# An antibody Fv against a Lachnospiraceae 3'-5' exonuclease

Our target was a 3'-5' exonuclease from Lachnospiraceae, possibly just one domain of it, and our binder was an antibody Fv.

The target sequence: MNHIVVDLEMNPISKKHPARAVCRSEIIEIGAVLIDENLNEIAAFRTYVRPEYNIRINPDVEKLTGISFAMVENAPCFSEAFHMFTDWCLGTGKEFVIHAWRNADYAQIKHEIELKGYQPSEEEKRITETP

The starting design: VH: EVQLVQSGPELKKPGASVKVSCKASGYTFTEYDMNWVRQAPGQGLEWMGWIDTEDGEPTYADDFKGRFVFSLDTSVSTAYLQISSLKAEDTAVYYCERISNENNWGQGTLVTVSS VL: DIQVTQSPSSLSASVGDRVTITCITSTDDRAVANWYQQKPGKVPKLLISGTYTLKPGVPSRFSGSGSGTDFTLTISSLQPEDVATYYCLQISNTSITFGQGTKVEIK

The two are predicted to dock like this:
Amino acid sequence: MNHIVVDLEMNPISKKHPARAVCRSEIIEIGAVLIDENLNEIAAFRTYVRPEYNIRINPDVEKLTGISFAMVENAPCFSEAFHMFTDWCLGTGKEFVIHAWRNADYAQIKHEIELKGYQPSEEEKRITETP
Amino acid sequence: EVQLVQSGPELKKPGASVKVSCKASGYTFTEYDMNWVRQAPGQGLEWMGWIDTEDGEPTYADDFKGRFVFSLDTSVSTAYLQISSLKAEDTAVYYCERISNENNWGQGTLVTVSS
Amino acid sequence: DIQVTQSPSSLSASVGDRVTITCITSTDDRAVANWYQQKPGKVPKLLISGTYTLKPGVPSRFSGSGSGTDFTLTISSLQPEDVATYYCLQISNTSITFGQGTKVEIK
């Protein structure tokens, strides 16, 4: 049984946007590692994600993460980036269990799928369900 | 289990004020913002706005800018809706709803404004 | 000046009928729709979020679709327990607005 460990970086949605009443933040980076049963890292995935509701990275987020708006402004949007991530997960060819670094990362993925109207496939739904 | 328990019904005269409470339990209060929704008798749902539970900053829908004030007491995990200068047209059920992608509604508070 | 219009405002259908409720908005700036069911004397219940996502415990006869300015709730085979008023909530970059509601009854 392989393990995929996911870690997200997020940028808060400005309180001026009505979307904030649905979801507090947007993912700006998806990172993941594939770990085998012997705890060896055997693959990695990483993509920046272009925010759709913000035109800036919050200064505190930039300081903490090192991610500037220039780094994400031409990155894939959430729907594209998430699909790239799920393709990577499914393309490993082995059974796996997904672990988020934090419980908030699971919630963020679910909220953002709904905020941005992404329609996951049946295969993708197995990735988005909380274990 | 997430629960939102609202204060009981209120009967008020025009010109008075009312404060509706919404006490949250079963989760970390400051992790989810709070919507307020109004429903006048026989009428549809109206989104009133929301409050950021981390810093207490409210956002109001255009029709609710003025006499309607959202506030918090995070020490008791409670959101408040205060309505001043009550009018007969404020008669409605007022709901709190946790902003979450789940079904987390308060039971509603009937405010009746009558002479 | 965002407008969200549900159609029809009321309908009456037989058990087993396919029911379609539409929600049309005047803005399409990254809009999605949530759908709520409300039975008399009860709090609203979220059925579908983000246009497509069926919430846990909601029967599979309910589905959502749409994009841009047009959103649809479909009940593939109406059941007696589906008698209720249905509301869309349109969420966009510029607004959050409920539709006026659609009352569904059995003939």
């Amino acid at each position: 049984m392989n393990h995929i460990v996911v870690d997200l970086e997020m940028n808060p949605i400005s309180k001026k946007h009505p979307a904030r009443a649905v979801c507090r933040s947007e993912i700006i980076e998806i990172g993941a590692v594939l770990i085998d049963e012997n705890l060896n890292e055997i693959a990695a995935f990483r993509t920046y994600v272009r925010p759709e509701y913000n035109i800036r990275i919050n200064p505190d987020v930039e300081k903490l993460t090192g991610i500037s708006f220039a780094m994400v402004e031409n990155a894939p949007c959430f729907s594209e980036a998430f699909h790239m991530f799920t393709d990577w997960c499914l393309g490993t060819g082995k059974e796996f269990v997904i672990h988020a670094w934090r419980n908030a990362d699971y919630a963020q993925i679910k909220h953002e799928i709904e905020l941005k109207g992404y329609q996951p496939s049946e295969e993708e739904k197995r990735i988005t369900e909380t274990p | 289990e997430v629960q939102l328990v609202q204060s009981g019904p209120e009967l008020k005269k025009p010109g008075a004020s009312v404060k509706v409470s919404c006490k949250a339990s079963g989760y970390t209060f400051t992790e989810y913002d709070m919507n307020w929704v109004r429903q006048a008798p026989g009428q549809g749902l109206e989104w009133m706005g929301w409050i950021d539970t981390e810093d207490g900053e409210p956002t109001y829908a255009d029709d609710f800018k003025g006499r309607f004030v959202f506030s918090l007491d995070t020490s008791v995990s409670t959101a408040y809706l205060q309505i001043s200068s009550l009018k007969a047209e404020d008669t409605a059920v007022y709901y709190c709803e946790r902003i979450s992608n789940e079904n987390n509604w308060g039971q509603g508070t009937l405010v009746t404004v009558s002479s | 000046d965002i407008q969200v219009t549900q159609s029809p405002s009321s309908l009456s259908a037989s058990v087993g009928d396919r029911v379609t409720i539409t929600c049309i908005t005047s803005t399409d700036d990254r809009a999605v729709a949530n759908w709520y069911q409300q039975k008399p004397g009860k709090v609203p219940k979220l059925l579908i979020s983000g246009t497509y996502t069926l919430k846990p415990g909601v029967p599979s006869r309910f589905s959502g679709s749409g994009s841009g300015t047009d959103f649809t709730l479909t009940i593939s085979s109406l059941q007696p327990e589906d008698v209720a008023t249905y509301y869309c909530l349109q969420i966009s970059n510029t607004s959050i607005t409920f539709g006026q509601g659609t009352k569904v009854e059995i003939k």

The site joined two stretches of helix, Pro18 to Val22 and part of Lys110 to Lys116, with neighbouring loops that included Lys15, Arg24 and Tyr53. I'll mark the binder's heavy and light chain residues H: and L:, leave target residues bare, and number each chain sequentially.

Every structure and binding effect here was predicted by a model, so please don't take them as experimental findings. Each mutant was made from, and compared with, the best design so far, which I'll call the working design.

## L:S49H

For this binder, L:S49H was predicted to hinder binding. The framework residue L:Ser49 had hydrogen-bonded to Glu114, and with histidine there the Fv could not be placed reliably. Perhaps the ring was too bulky to stand in for a small hydroxyl. We kept serine.

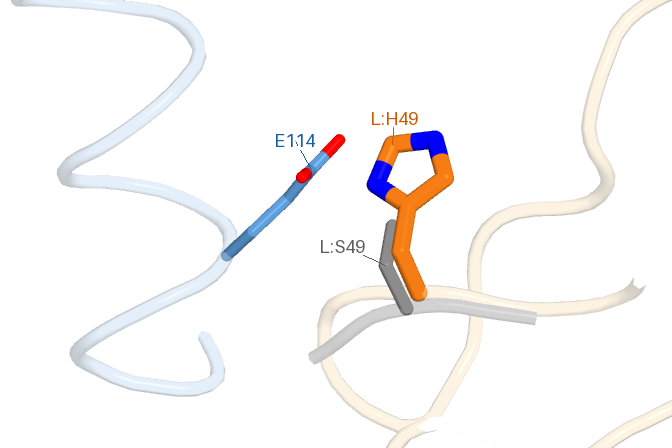
L:S49H beside Glu114, overlaid on the earlier pose, with the old side chain gray, the new one orange and target residues blue. These views use one predicted model apiece and draw its polar contacts as dashes; the text counts only contacts that most of the models share.

## L:R30S and L:S49H

Predicted binding after L:R30S with L:S49H was sharply reduced, and the pose was again uncertain. L:Arg30 had lain against Glu52, where a long, positive side chain suits an acidic neighbour. Since the pair fared worse than the histidine alone, shortening the arginine probably added to the cost. Neither was kept.

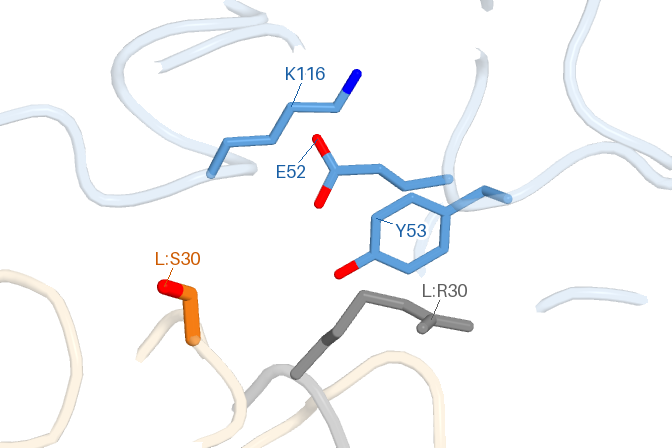
L:R30S with Glu52, Tyr53 and Lys116.

## L:I91F

The modelled grip of the L:I91F mutant on the target tightened. In CDR-L3, isoleucine had touched only Val22, whereas phenylalanine reached both Val22 and Leu115, plausibly covering their hydrophobic surface more fully. Elsewhere, H:Trp47 gained packing against Ala21, L:Val32 against Gly117 and L:Ser49 against Glu114. This became the working design.

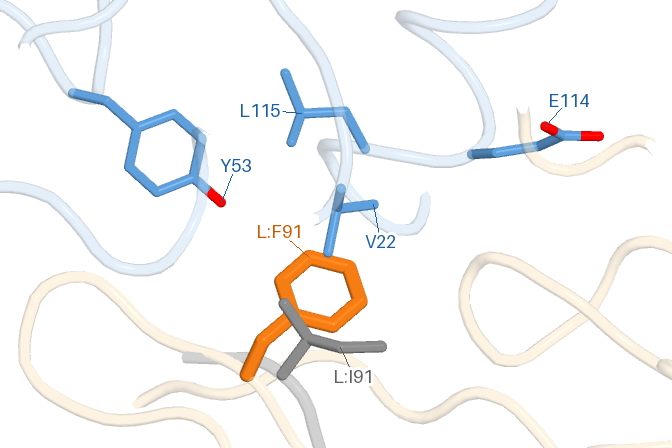
L:I91F with Val22, Tyr53, Glu114 and Leu115.

## H:D33G

H:D33G sent predicted binding far below the working design. H:Asp33, in CDR-H1, had formed salt bridges with Arg20 and Arg24, and the glycine mutant had no dependable pose. In these surroundings, it seems, nothing made up for the missing side chain, so the aspartate stayed.

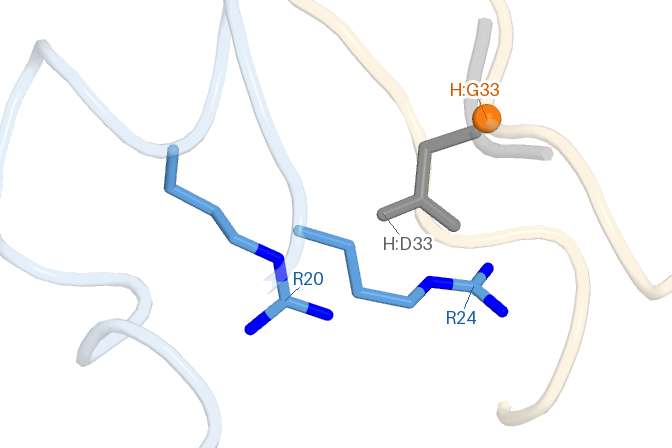
H:D33G near Arg20 and Arg24, overlaid on the earlier pose.

## H:D33Y and L:F91H

With H:D33Y and L:F91H, computed binding suffered badly. Tyrosine removed the charge facing the two arginines, while histidine put a more polar ring where phenylalanine had met Val22 and Leu115. Either could have hurt, and the model offered no trustworthy complex to inspect. We discarded both.

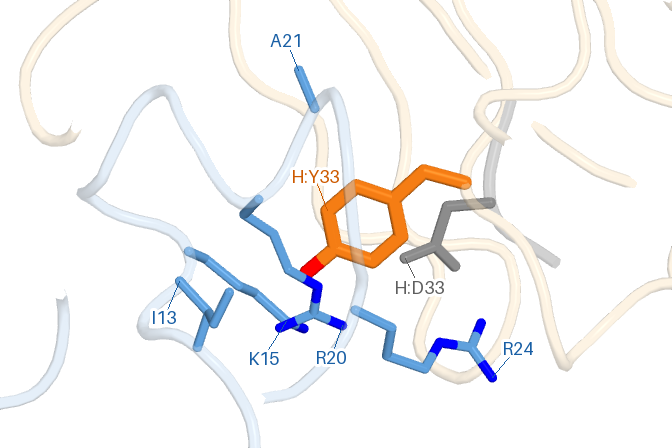
H:D33Y near Lys15, Arg20, Ala21 and Arg24, overlaid on the earlier pose.

## L:S49I and L:N93G

After L:S49I and L:N93G, the binder showed a large loss in predicted affinity, and its placement became unclear. Isoleucine could not supply serine's hydrogen bond to Glu114, and glycine removed the side chain that had rested on Tyr53. I can't divide the blame, and neither went forward.

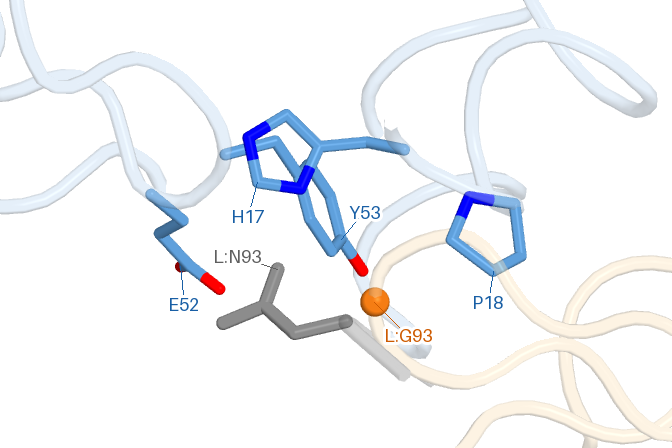
L:N93G near His17, Pro18, Glu52 and Tyr53, overlaid on the earlier pose.

## L:G50A and L:I96T

For this binder, L:G50A with L:I96T was expected to hinder binding greatly. L:Gly50 had just brushed Glu114 and Gly117, so even a methyl group might have crowded them. L:Ile96 had packed against Pro18, a job for which threonine is smaller and more polar. No clear pose emerged, and both were dropped.

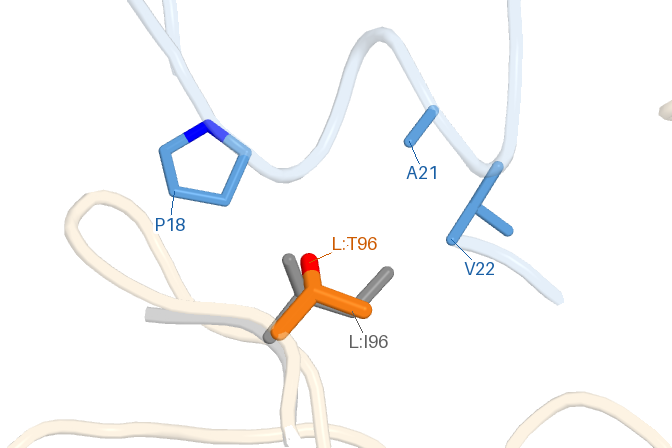
L:I96T near Pro18, Ala21 and Val22, overlaid on the earlier pose.

## L:V32T and L:T94D

Modelled binding after L:V32T and L:T94D was much reduced, with the docking left in doubt. Threonine kept valine's shape against Gly117 but introduced a hydroxyl, and aspartate put a charge where L:Thr94 had grazed Pro18. Polar groups may have lacked partners there, though the old contacts hardly explain so large a drop. Neither was kept.

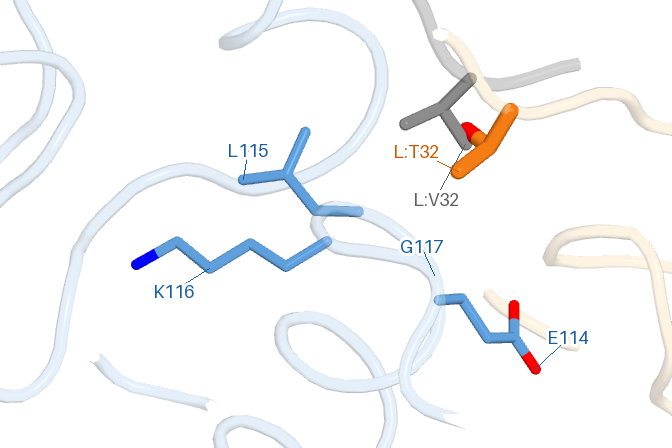
L:V32T with Glu114, Leu115, Lys116 and Gly117.

## H:E57P and H:I99V

The predicted grip of the H:E57P, H:I99V mutant loosened considerably. Proline gave up a salt bridge to Lys15 and would have constrained the CDR-H2 backbone, while valine trimmed the CDR-H3 side chain lying on Ala21 and Val22. Without a credible pose or separate mutants, the cause stayed open. We moved on without them.

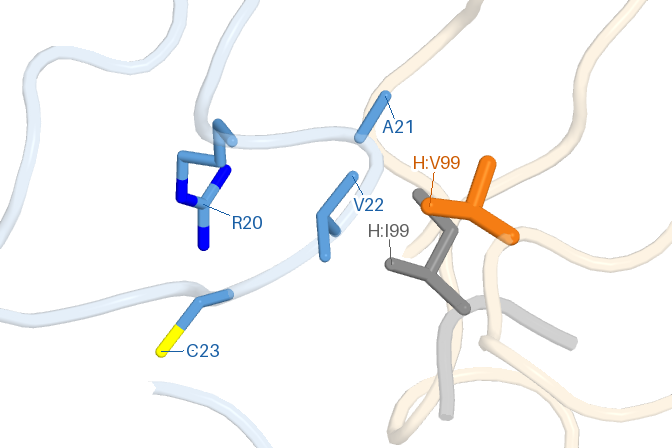
H:I99V with Arg20, Ala21, Val22 and Cys23.

## H:W50K and L:V32Q

H:W50K and L:V32Q put computed binding well below the working design, with no settled orientation. H:Trp50 had spread across Lys15, Arg20 and Ala21, so lysine brought positive charge to an already positive patch. Glutamine was longer and more polar than the valine against Gly117. Both were plausible liabilities, and both were set aside.

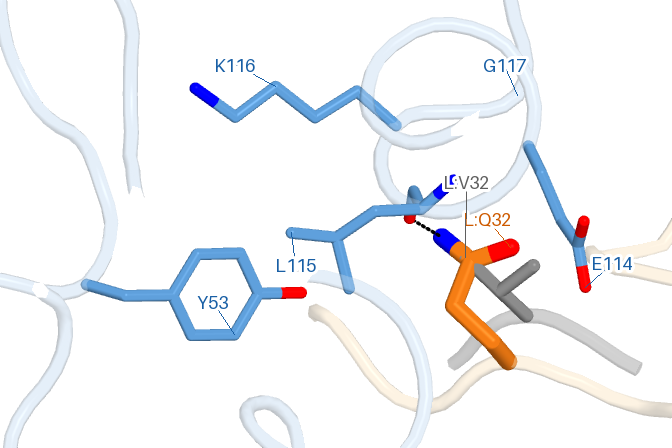
L:V32Q with Tyr53 and the stretch from Glu114 to Gly117.

## H:I99L and L:V32E

As for H:I99L with L:V32E, predicted binding suffered heavily, and the complex was poorly defined. Leucine changed the branching against Ala21 and Val22, and glutamate placed a charge by Gly117. Like the other replacements for L:Val32, it was polar and came with a second substitution, so a nonpolar preference was only a suspicion. We kept neither.

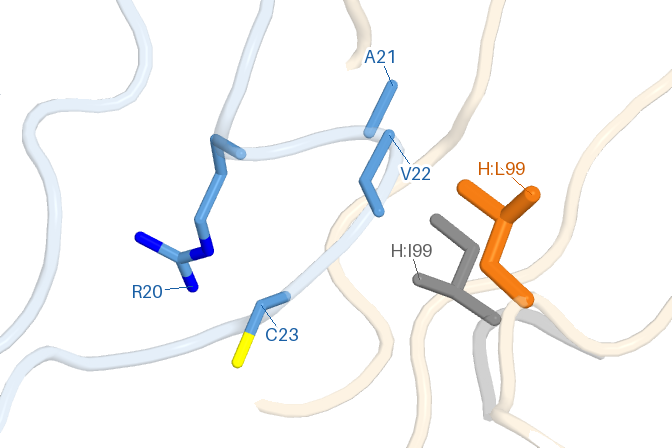
H:I99L near Arg20, Ala21, Val22 and Cys23, overlaid on the earlier pose.

## H:E57R

After H:E57R, the binder showed a steep loss in expected affinity and could not be docked with confidence. H:Glu57 had paired with Lys15, and arginine presumably turned that attraction into repulsion. The proline mutant had lost the same negative charge, which fits that reading. Glutamate stayed.

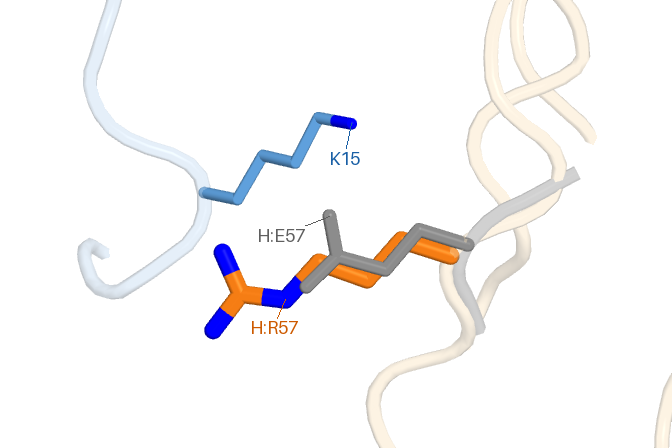
H:E57R beside Lys15, overlaid on the earlier pose.

## L:S49L and L:T94Q

For this binder, L:S49L with L:T94Q was predicted to hinder binding severely, leaving the pose unresolved. Glutamine lengthened a side chain at the edge of Pro18, and leucine removed the hydroxyl bonded to Glu114. Every larger residue tried at L:49 had now accompanied a loss, suggesting a snug spot, though only histidine was tested alone. Both were dropped.

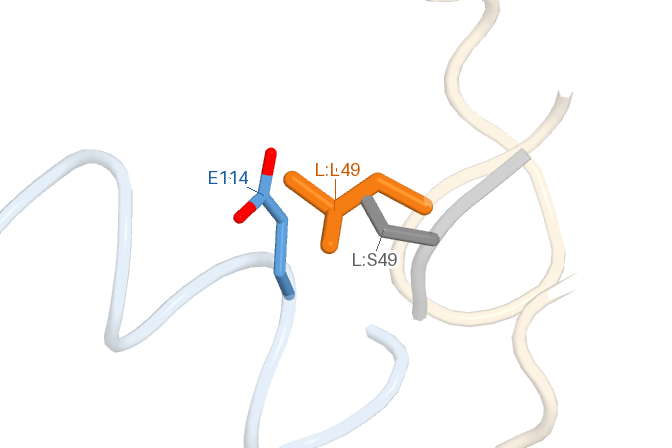
L:S49L beside Glu114, overlaid on the earlier pose.

## H:W50V and L:G50R

Computed binding after H:W50V and L:G50R was greatly reduced, and no convincing pose appeared. Valine could hardly cover the surface that tryptophan had offered Lys15, Arg20 and Ala21. Arginine might have paired with Glu114, but like alanine it needed room that glycine may not have left. Neither was retained.

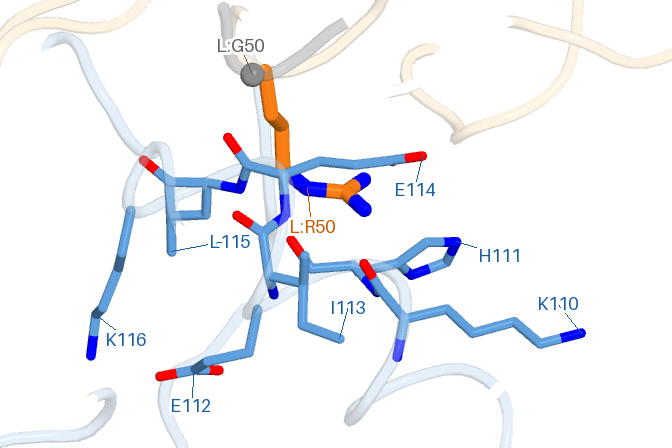
L:G50R near the stretch from Lys110 to Lys116, overlaid on the earlier pose.

## H:S100F and L:N93S

The predicted grip of the H:S100F, L:N93S mutant tightened. H:Ser100 had made a backbone hydrogen bond to His111, and phenylalanine instead packed against Ala21. L:Ser93 gave up asparagine's contact with Tyr53 and only skimmed His17 and Pro18.

Around them, H:Asp52 gained a salt bridge to Arg24, H:Asn101 met Val22, and H:Trp50 exchanged Lys15 for Pro18. H:Glu31 lost a backbone bond to Arg24, and H:Trp47 left Ala21. The added hydrophobic surface may have helped, but neither substitution was tested alone. Both entered the working design.

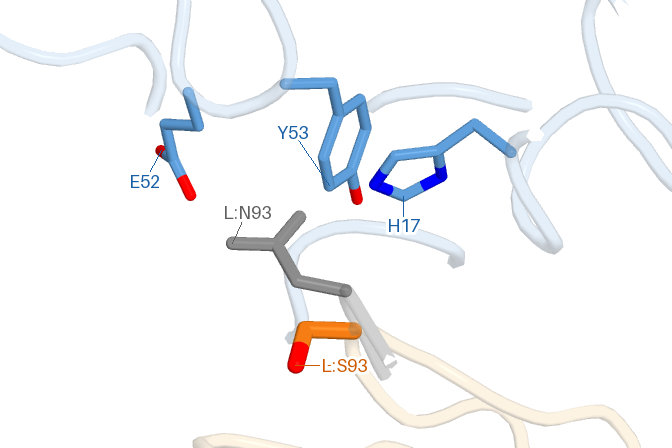
L:N93S with His17, Glu52 and Tyr53.

## H:D33G and H:I99A

H:D33G and H:I99A lifted predicted binding far above the working design. Glycine surrendered the salt bridges to Arg20 and Arg24, retaining only slight contact with Arg24. Alanine lost isoleucine's packing on Val22 and merely grazed Ala21. Meanwhile, H:Phe100 gained Val22 and Arg24, and H:Glu31 recovered its backbone bond to Arg24. The H:Trp50 contact with Pro18, the H:Asp52 bridge to Lys15 and the H:Thr53 bond to Arg24 disappeared.

Remember that H:D33G alone had been very costly, back when H:100 was serine. My inference is that the two smaller residues now let the phenylalanine settle against the target, repaying the lost contacts. We carried both forward.

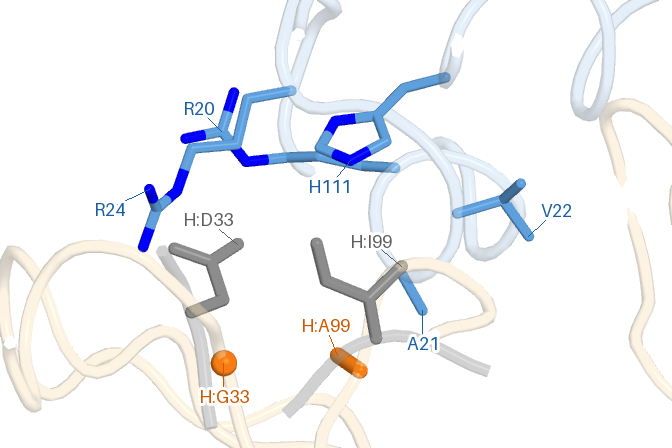
H:D33G and H:I99A with Arg20, Ala21, Val22, Arg24 and His111.

## H:T30D and H:F100D

With H:T30D and H:F100D, modelled binding suffered greatly. H:Phe100 had packed against Ala21, Val22, Cys23, Arg24 and His111, whereas aspartate held no lasting contact. H:Asp30 only brushed Arg24, losing threonine's backbone hydrogen bond, and H:Glu102 came close to the like-charged Glu114. Losing the ring seems the likeliest cause, although it was not isolated. Neither was kept.

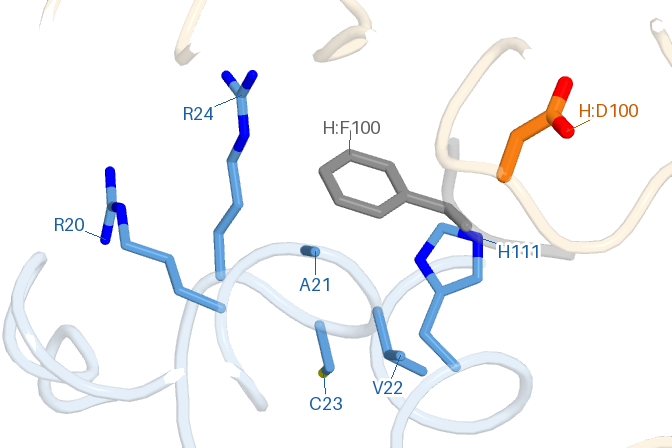
H:F100D with Arg20 through Arg24 and His111.

## What this target wants from a binder

The best design carried H:D33G, H:I99A, H:S100F, L:I91F and L:N93S. Its predicted binding was far better than the start's, and its interface was modelled with confidence.

The final sequence: VH: EVQLVQSGPELKKPGASVKVSCKASGYTFTEYGMNWVRQAPGQGLEWMGWIDTEDGEPTYADDFKGRFVFSLDTSVSTAYLQISSLKAEDTAVYYCERAFNENNWGQGTLVTVSS VL: DIQVTQSPSSLSASVGDRVTITCITSTDDRAVANWYQQKPGKVPKLLISGTYTLKPGVPSRFSGSGSGTDFTLTISSLQPEDVATYYCLQFSSTSITFGQGTKVEIK

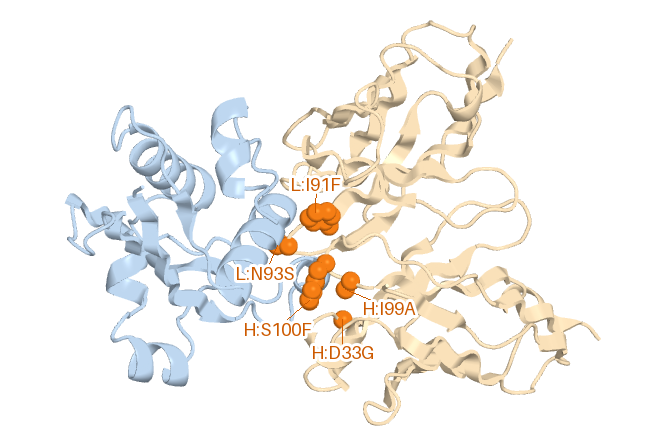
The whole final complex, target pale blue and binder pale orange, with side chains that differ from the start as orange spheres.

So what did the predictions favor? At the centre, they favored aromatic rings around Val22, with L:Phe91 extending to Leu115 and H:Phe100 spanning Ala21 to Arg24 and His111. Small residues at H:33 and H:99 paid off together once H:Phe100 was present. H:Trp50 covered Arg20 and Ala21, while nonpolar L:Ile96 and L:Val32 met Pro18 and Gly117.

Around that centre, they favored acidic CDR-H2 residues facing the basic patch: H:Asp52 at Arg20 and Arg24, H:Glu54 at Arg24, and H:Asp55 and H:Glu57 at Lys15. The backbones of H:Thr30 and H:Glu31 also held Arg24. Across the site, H:Glu102 paired with Lys110, and Glu114 took a salt bridge from L:Lys55 and a hydrogen bond from the small L:Ser49. At the rim, L:Arg30 bonded to the Lys116 backbone, and L:Ser93 met His17 and Tyr53.

The predictions argued against positive charge facing Lys15, bulk at L:49, and removing H:Asp33 on its own. Less certainly, because the evidence came from double mutants, they also argued against enlarging L:Gly50, replacing H:Trp50, or putting polar side chains on the hydrophobic contacts.